The target is a DUF1653 domain-containing protein from the Patescibacteria group: MKSLEIGAVYRHYKGTKVKVLFEAIQSETKEHLVIYMHLEDGIIWARPKHMFLENIILDGKEIERFEKIEQEILIKPR

The starting antibody Fv, numbered sequentially along each chain: VH: QVQLVQSGAEVKKPGSSVKVSCKASGYTFNNRMISWVRQAPGQGLEWIGGIQPLVEMANYNAKFQGRVTITVDKSTTTAYMELSSLRSEDTAVYFCARIGGIKEGGGMDVWGQGTTVTVSS VL: DIQMTQSPSSLSASVGDRVTITCKASQSINDKLAWYQQKPGKAPKFLIYAASNRASGVPDRFSGSGSGTDFTLTISSLQPEDFATYFCQQSNDLPFTFGQGTKLEIK

The predicted pose of the binder on its target:
Amino acid sequence: MKSLEIGAVYRHYKGTKVKVLFEAIQSETKEHLVIYMHLEDGIIWARPKHMFLENIILDGKEIERFEKIEQEILIKPR
Amino acid sequence: QVQLVQSGAEVKKPGSSVKVSCKASGYTFNNRMISWVRQAPGQGLEWIGGIQPLVEMANYNAKFQGRVTITVDKSTTTAYMELSSLRSEDTAVYFCARIGGIKEGGGMDVWGQGTTVTVSS
Amino acid sequence: DIQMTQSPSSLSASVGDRVTITCKASQSINDKLAWYQQKPGKAPKFLIYAASNRASGVPDRFSGSGSGTDFTLTISSLQPEDFATYFCQQSNDLPFTFGQGTKLEIK
Repeated sequence: MKSLEIGAVYRHYKGTKVKVLFEAIQSETKEHLVIYMHLEDGIIWARPKHMFLENIILDGKEIERFEKIEQEILIKPR
Repeated sequence: QVQLVQSGAEVKKPGSSVKVSCKASGYTFNNRMISWVRQAPGQGLEWIGGIQPLVEMANYNAKFQGRVTITVDKSTTTAYMELSSLRSEDTAVYFCARIGGIKEGGGMDVWGQGTTVTVSS
Repeated sequence: DIQMTQSPSSLSASVGDRVTITCKASQSINDKLAWYQQKPGKAPKFLIYAASNRASGVPDRFSGSGSGTDFTLTISSLQPEDFATYFCQQSNDLPFTFGQGTKLEIK
């Protein structure tokens, strides 16, 4: 099972780029969530950790739902 | 009622820096990204960068790499854009703009009035 | 960077005309396309989002269409207050990029 890297940038298979901010626990279900931000619009989302890390089938091929990538754009957190 | 109000016009010498402010009101400041866009005289629009206020994480256009810093002050709901090592071609009107929500898909739904920055000797 | 190319660069039209402005992206941007109206000395005004949805307060004579790489802004019956420069903007990838603008003049 792949591990989640807090602070890393991932690309969704449809092309959107996200930065993982932290993990959280859904208080009602106790499900582990990934909290992440879309880089383009700054909207913050939550998704079950297992779904974030899973592979999917696209055009007969198994690929990552979110692929960790090297940061290519200039980001200067302060 | 949503407003972005920018600081006044600036006249600067080459090699200096300018810091433009953008005071937001009428919405929850932390929930929306603020972009900075400039327009040189007679020219089109150019995205400089943006910041997500909640996490204070900024993205920049590589064209301005090393010369621009975008920040926020959450207590005053104000965004700032500082451009250093100014050149004459940095003469432009500088706008701040709020990024829309989920439905707006990254469109800039509210704009400041603009701040004229003139760089001349 | 995604290049956004508008056509025409300028046009003249009469009150009541139907006008069409196009915007072409150098690669697919899905529906991540906004249109802005800018009058001289003013900030851009949010006109259309997600290719086809009117922003709040925008008259229904303005409509947008398209997806992928080819997009259109249509004004169905031109009014005197529509004299302005129009810009498209993609928000699919950073950096955000704008078309060069279309200046609409009223005859």

All structures and effects described here come from computation, not from experiment.

## Design 1: H:Asn59

With H:asparagine 59 changed to phenylalanine, the target is predicted to be engaged better than by the starting antibody. (H: and L: mark the antibody's heavy and light chains; unprefixed residues are the target's.)

In CDR-H2, the asparagine hydrogen-bonds to the Leu39 backbone and touches Ile75. The ring gives up that bond but lies against Met37, Leu39 and Ile75, and covering this hydrophobic patch probably outweighs the loss. This design becomes the reference, the best so far, on which further swaps are made.

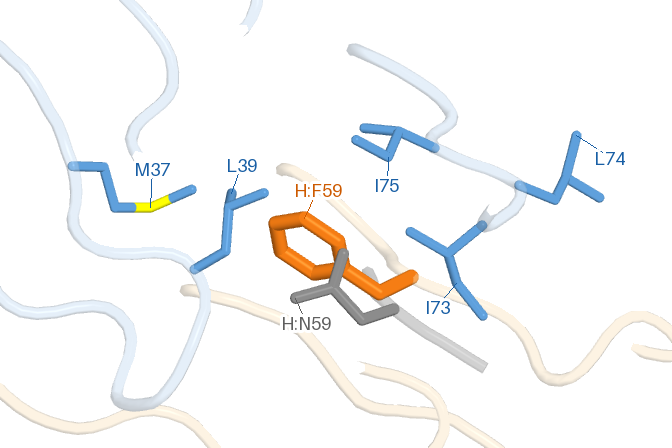
H:asparagine 59 (gray) to phenylalanine (orange), with target residues including Met37, Leu39 and Ile75 in blue. Each close-up shows one of several predicted models, with close polar atoms joined by dashes; the text counts only contacts that most of the models share.

## Design 2: H:Met57 and L:Asp93

Swapping H:methionine 57 to tyrosine and L:aspartate 93 to alanine is expected to leave a weaker binder. The tyrosine keeps Lys19 and Met37 but exchanges Leu21 and Ile75 for Pro77, and neighboring H:Glu56 loses its backbone bond to Arg78. The light-chain position only grazes the target either way. The ring may fit poorly, though neither swap is tested alone.

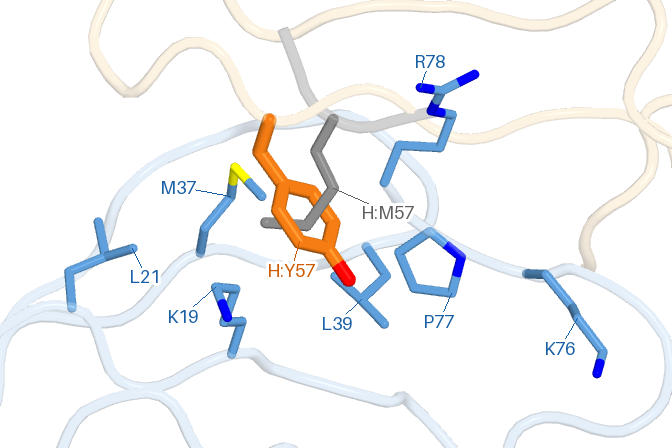
H:methionine 57 to tyrosine, near Lys19, Leu21, Met37 and Pro77.

## Design 3: H:Gly106 and L:Phe96

The predicted effect of H:glycine 106 to aspartate with L:phenylalanine 96 to aspartate is severely detrimental. Both original residues sit by Glu40, and the glycine also brushes Asp41. The variant cannot be placed reliably on the target, so repulsion from this acidic pair is only an inference.

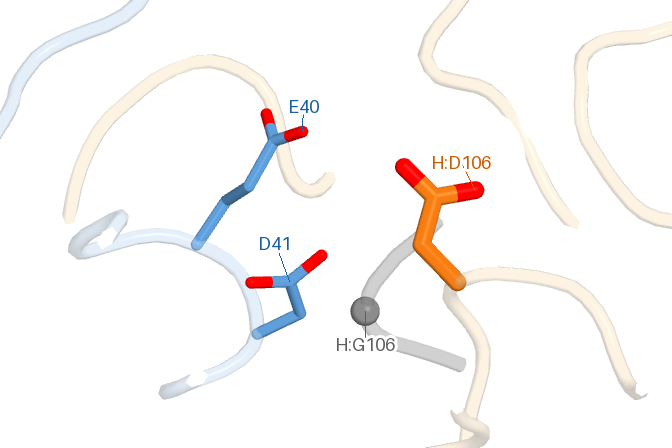
H:glycine 106 to aspartate, beside Glu40 and Asp41.

## Design 4: H:Met57 and L:Phe96

With H:methionine 57 to isoleucine and L:phenylalanine 96 to lysine in place, modelled binding improves. Isoleucine retains Lys19 and Met37 while releasing Leu21 and Ile75, and nearby backbone bonds to Lys76 and Arg78 disappear. Lysine replaces the ring's contact with Glu40 by a hydrogen bond to that residue's backbone. Its positive charge plausibly suits the acidic loop, but the gain belongs to the pair. Both swaps enter the reference.

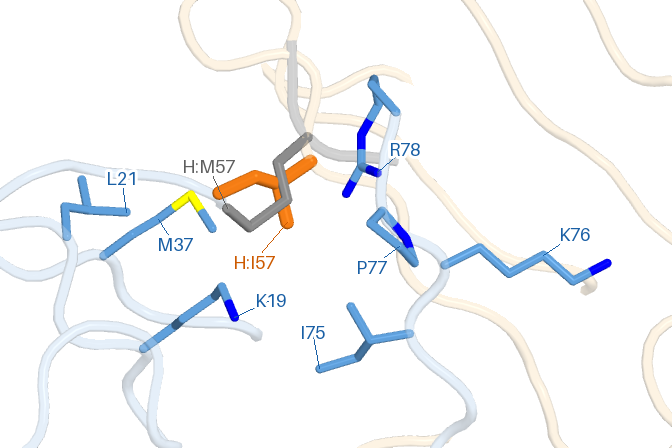
H:methionine 57 to isoleucine, near Lys19, Leu21, Met37 and Ile75.

## Design 5: H:Gln52

Swapping H:glutamine 52 to asparagine is predicted to give about as good a binder. The shorter amide lies less snugly against Gly42 but still bonds to its backbone and touches Met37, which may be enough. New light-chain contacts with Lys14, Thr16 and Glu40 bring no clear benefit, and the reference stays.

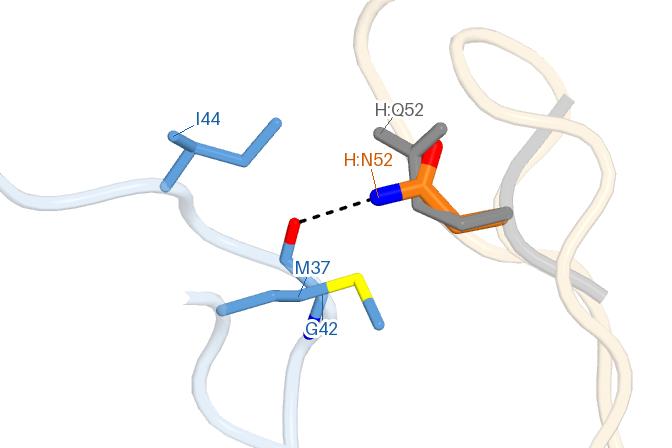
H:glutamine 52 to asparagine, with Met37, Gly42 and Ile44.

## Design 6: H:Ala58 and L:Ser91

The computed effect of H:alanine 58 to lysine with L:serine 91 to tyrosine is roughly neutral. Like the alanine, the lysine only skims the target. The tyrosine and L:Lys32 settle against Glu40, while L:Asp93 loses its salt bridge to Lys17 and L:Leu94 leaves Leu39. Gains and losses may cancel, and neither swap is kept.

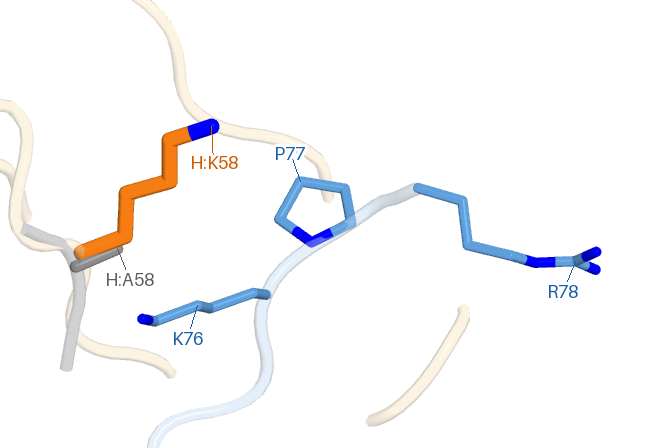
H:alanine 58 to lysine, alongside Lys76, Pro77 and Arg78.

## Design 7: H:Ile57 and L:Leu94

With H:isoleucine 57 to asparagine and L:leucine 94 to tyrosine, the target is predicted to be held less well than by the reference. Asparagine hydrogen-bonds to Lys19, where isoleucine simply rests against it. Tyrosine keeps leucine's contact with Leu39, bonds to its backbone and reaches Ile75. However, the antibody shifts on the target, so the added bonds may come at the expense of overall fit.

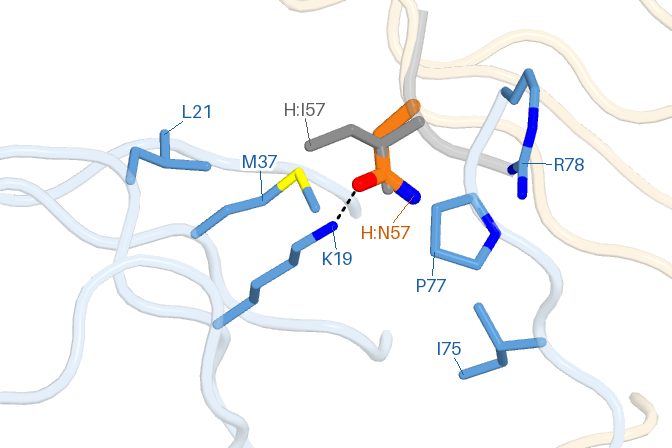
H:isoleucine 57 to asparagine, near Lys19 and Met37.

## Design 8: H:Gln52 and L:Leu94

Swapping H:glutamine 52 to isoleucine and L:leucine 94 to tryptophan is expected to leave a far weaker binder. No dependable structure of the complex emerges. Isoleucine's side chain cannot supply glutamine's hydrogen bond to Gly42, and tryptophan may be too bulky where leucine meets Leu39. Either could contribute.

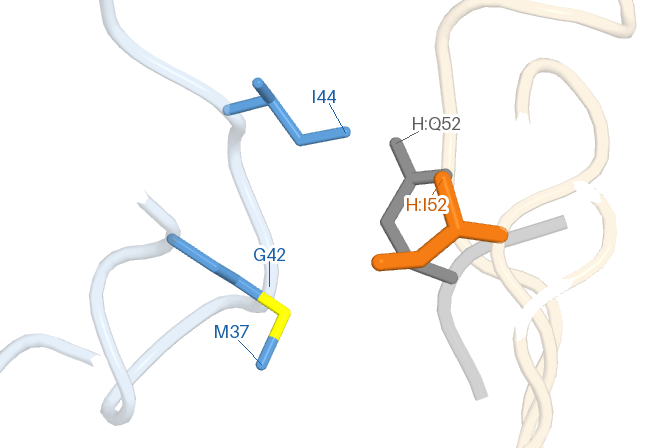
H:glutamine 52 to isoleucine, by Met37, Gly42 and Ile44.

## Design 9: H:Met33 and H:Gln52

The modelled effect of H:methionine 33 to tyrosine with H:glutamine 52 to threonine is unfavorable. In CDR-H1, methionine covers Asp41 and Gly42, whereas tyrosine covers Glu40 and Asp41. Threonine still touches Met37 and Gly42 but lacks the hydrogen bond to the Gly42 backbone. Since the tolerated asparagine preserves that bond, its loss is a reasonable suspect.

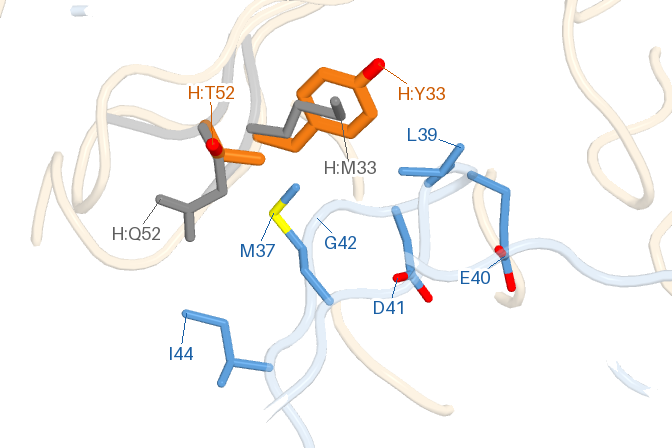
H:methionine 33 to tyrosine and H:glutamine 52 to threonine, with Met37, Glu40, Asp41 and Gly42.

## Design 10: H:Glu56 and L:Asp93

With H:glutamate 56 to tryptophan and L:aspartate 93 to tyrosine in place, predicted binding falls below the reference. Tryptophan leans on Pro77 and Arg78, where glutamate hardly reaches Arg78. Tyrosine meets Gly15 but forfeits aspartate's salt bridge to Lys17. The added aromatic contact may not repay that loss.

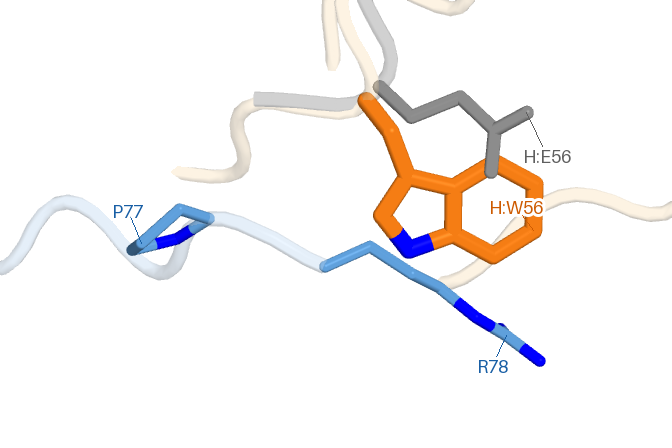
H:glutamate 56 to tryptophan, beside Pro77 and Arg78.

## Design 11: H:Ala58 and L:Leu94

Swapping H:alanine 58 to valine and L:leucine 94 to methionine leaves expected binding about level. Valine remains peripheral, and methionine meets Leu39 more loosely than leucine does. L:Lys32 gains contact with Glu40 while the Lys17 salt bridge disappears, suggesting that this bridge is not indispensable. The reference is unchanged.

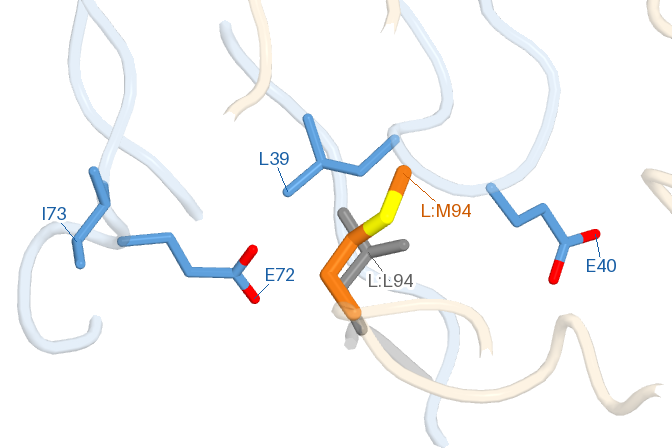
L:leucine 94 to methionine, near Leu39, Glu40 and Ile73.

## Design 12: H:Ile57 and L:Ser91

The predicted effect of H:isoleucine 57 to methionine with L:serine 91 to arginine is detrimental. Methionine adds Ile75 to isoleucine's contacts, and arginine forms salt bridges with Glu40 and Asp41, where serine scarcely touches the loop. These contacts look helpful and do not explain the result.

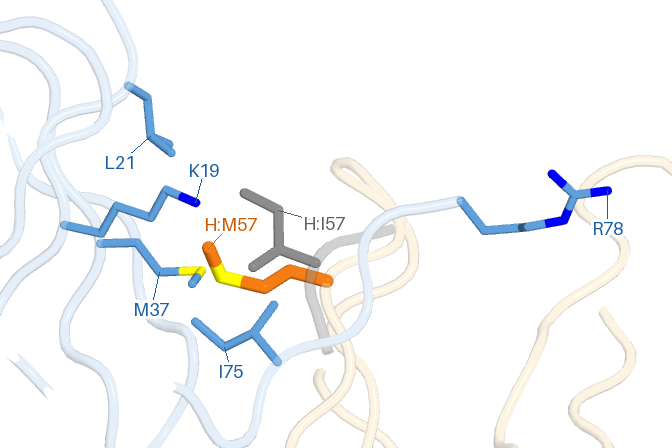
H:isoleucine 57 to methionine, with Lys19, Met37 and Ile75.

## Design 13: L:Lys32 and L:Asn92

With L:lysine 32 to leucine and L:asparagine 92 to phenylalanine, the target is predicted to be engaged better. Leucine surrenders a salt bridge to Glu40 and only brushes Thr16. In CDR-L3, asparagine's faint contact with Glu40 gives way to a ring lying over Gly15 and Thr16, plausibly because glycine leaves the backbone open to a flat side chain.

Elsewhere, H:Trp47 meets Ile73, L:Asn30 bonds to the Lys14 backbone, and L:Leu94 leaves Leu39. The swaps cannot be credited separately, and both join the reference.

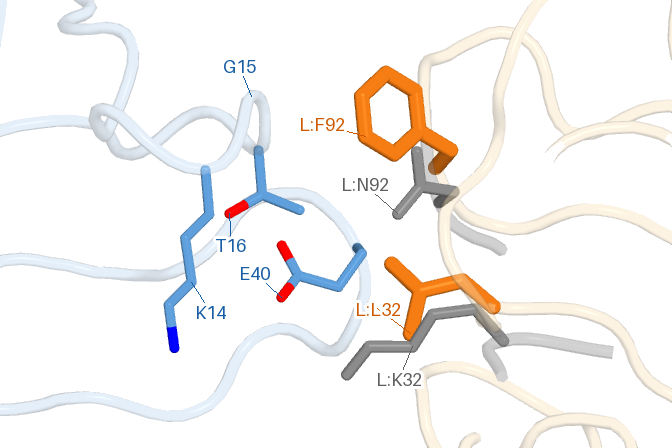
L:asparagine 92 to phenylalanine and L:lysine 32 to leucine, with Lys14, Gly15, Thr16 and Glu40.

## Design 14: H:Phe59

Swapping H:phenylalanine 59 to asparagine is expected to weaken binding. The hydrogen bond to the Leu39 backbone returns, but the ring's coverage of Met37, Leu39 and Ile75 goes, as do the new H:Trp47 and L:Asn30 contacts. L:Asp93 also ends up near the like-charged Glu40. This lone reversal of design 1 supports the ring's value in a second background.

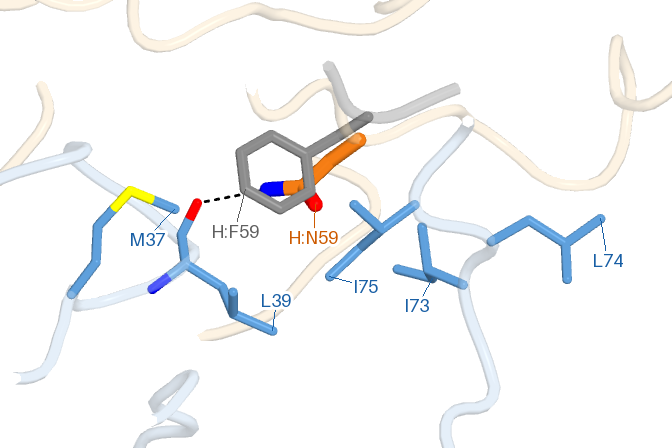
H:phenylalanine 59 to asparagine, by Met37, Leu39 and Ile75.

## Design 15: H:Gly101 and L:Leu94

The computed effect of H:glycine 101 to leucine with L:leucine 94 to proline is strongly unfavorable. Contacts explain little: the heavy-chain position stays marginal near Ile43, and proline touches Ile73 just as the reference leucine now does. Removing glycine and adding proline both restrict the backbone, which might strain these loops.

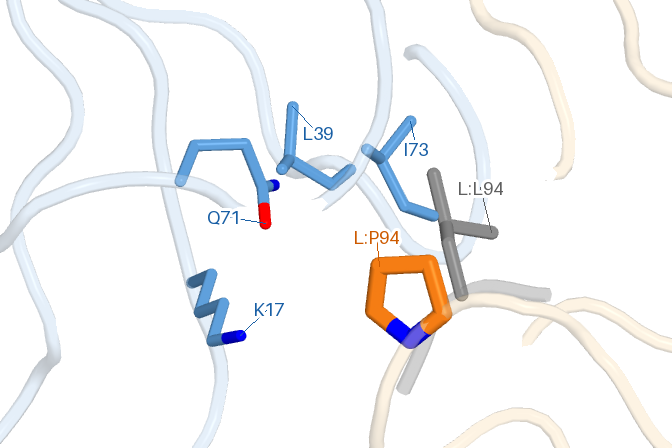
L:leucine 94 to proline, near Lys17, Leu39 and Ile73.

## Design 16: H:Gly100 and L:Asn30

With H:glycine 100 to proline and L:asparagine 30 to glycine in place, modelled binding is worse. Neither new residue stays in touch with the target. H:Gly100's light contacts with Asp41 and Ile43 vanish, along with the asparagine's bond to Lys14 and H:Trp47's contact with Ile73. Together these losses may account for the decline.

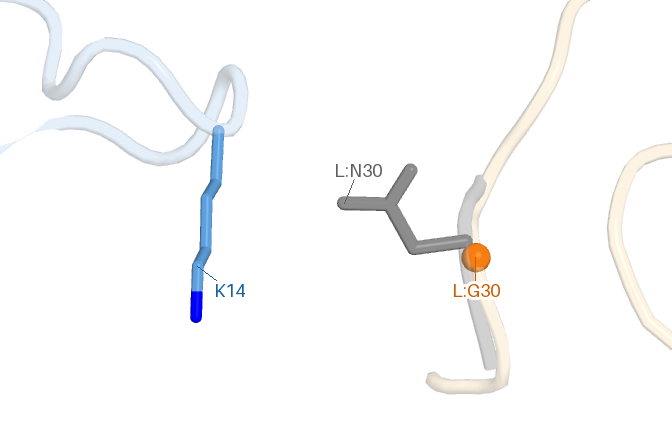
L:asparagine 30 to glycine, beside Lys14.

## What the target wants

Design 13 ranks best overall and is predicted to bind far better than the start, with a confidently modelled interface. It carries H:Ile57, H:Phe59, L:Leu32, L:Phe92 and L:Lys96.

Its sequence: VH: QVQLVQSGAEVKKPGSSVKVSCKASGYTFNNRMISWVRQAPGQGLEWIGGIQPLVEIAFYNAKFQGRVTITVDKSTTTAYMELSSLRSEDTAVYFCARIGGIKEGGGMDVWGQGTTVTVSS VL: DIQMTQSPSSLSASVGDRVTITCKASQSINDLLAWYQQKPGKAPKFLIYAASNRASGVPDRFSGSGSGTDFTLTISSLQPEDFATYFCQQSFDLPKTFGQGTKLEIK

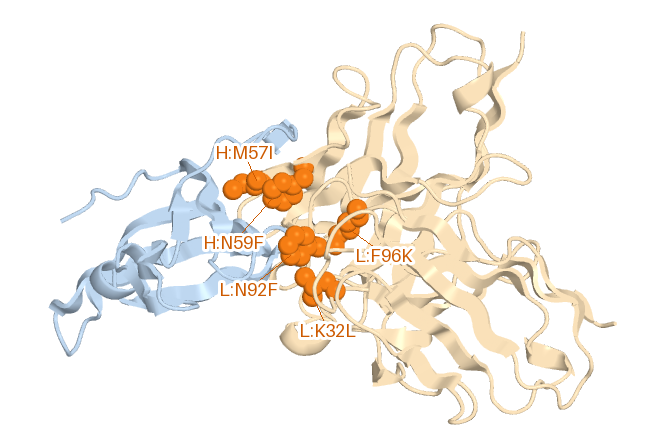
The final complex, with the target pale blue, the antibody pale orange and side chains that differ from the start as orange spheres.

The predictions most clearly favor the hydrophobic ring of H:Phe59 over Met37, Leu39 and Ile75. They also favor an amide at H:52, glutamine or asparagine, that can bond to the Gly42 backbone. Other preferences are supported only in pairs: aliphatic H:Ile57 against Lys19 and Met37 with positive L:Lys96 at Glu40, and aromatic L:Phe92 over Gly15 and Thr16 with nonpolar L:Leu32.

Around these, the best design keeps H:Met33 and H:Ile99 against Asp41, H:Ile102 against Trp45, and backbone bonds from H:Ala58 to Lys76 and H:Tyr60 to Leu74. L:Asn30 and L:Asp93 supply polar links to Lys14 and Lys17.

On the evidence of paired swaps, the predictions disfavor new acids facing Glu40 and Asp41, tyrosine or asparagine at H:57, large aromatics or proline at L:94, and replacement of the tested CDR-H3 glycines. Extra hydrogen bonds or salt bridges do not by themselves ensure better predicted binding.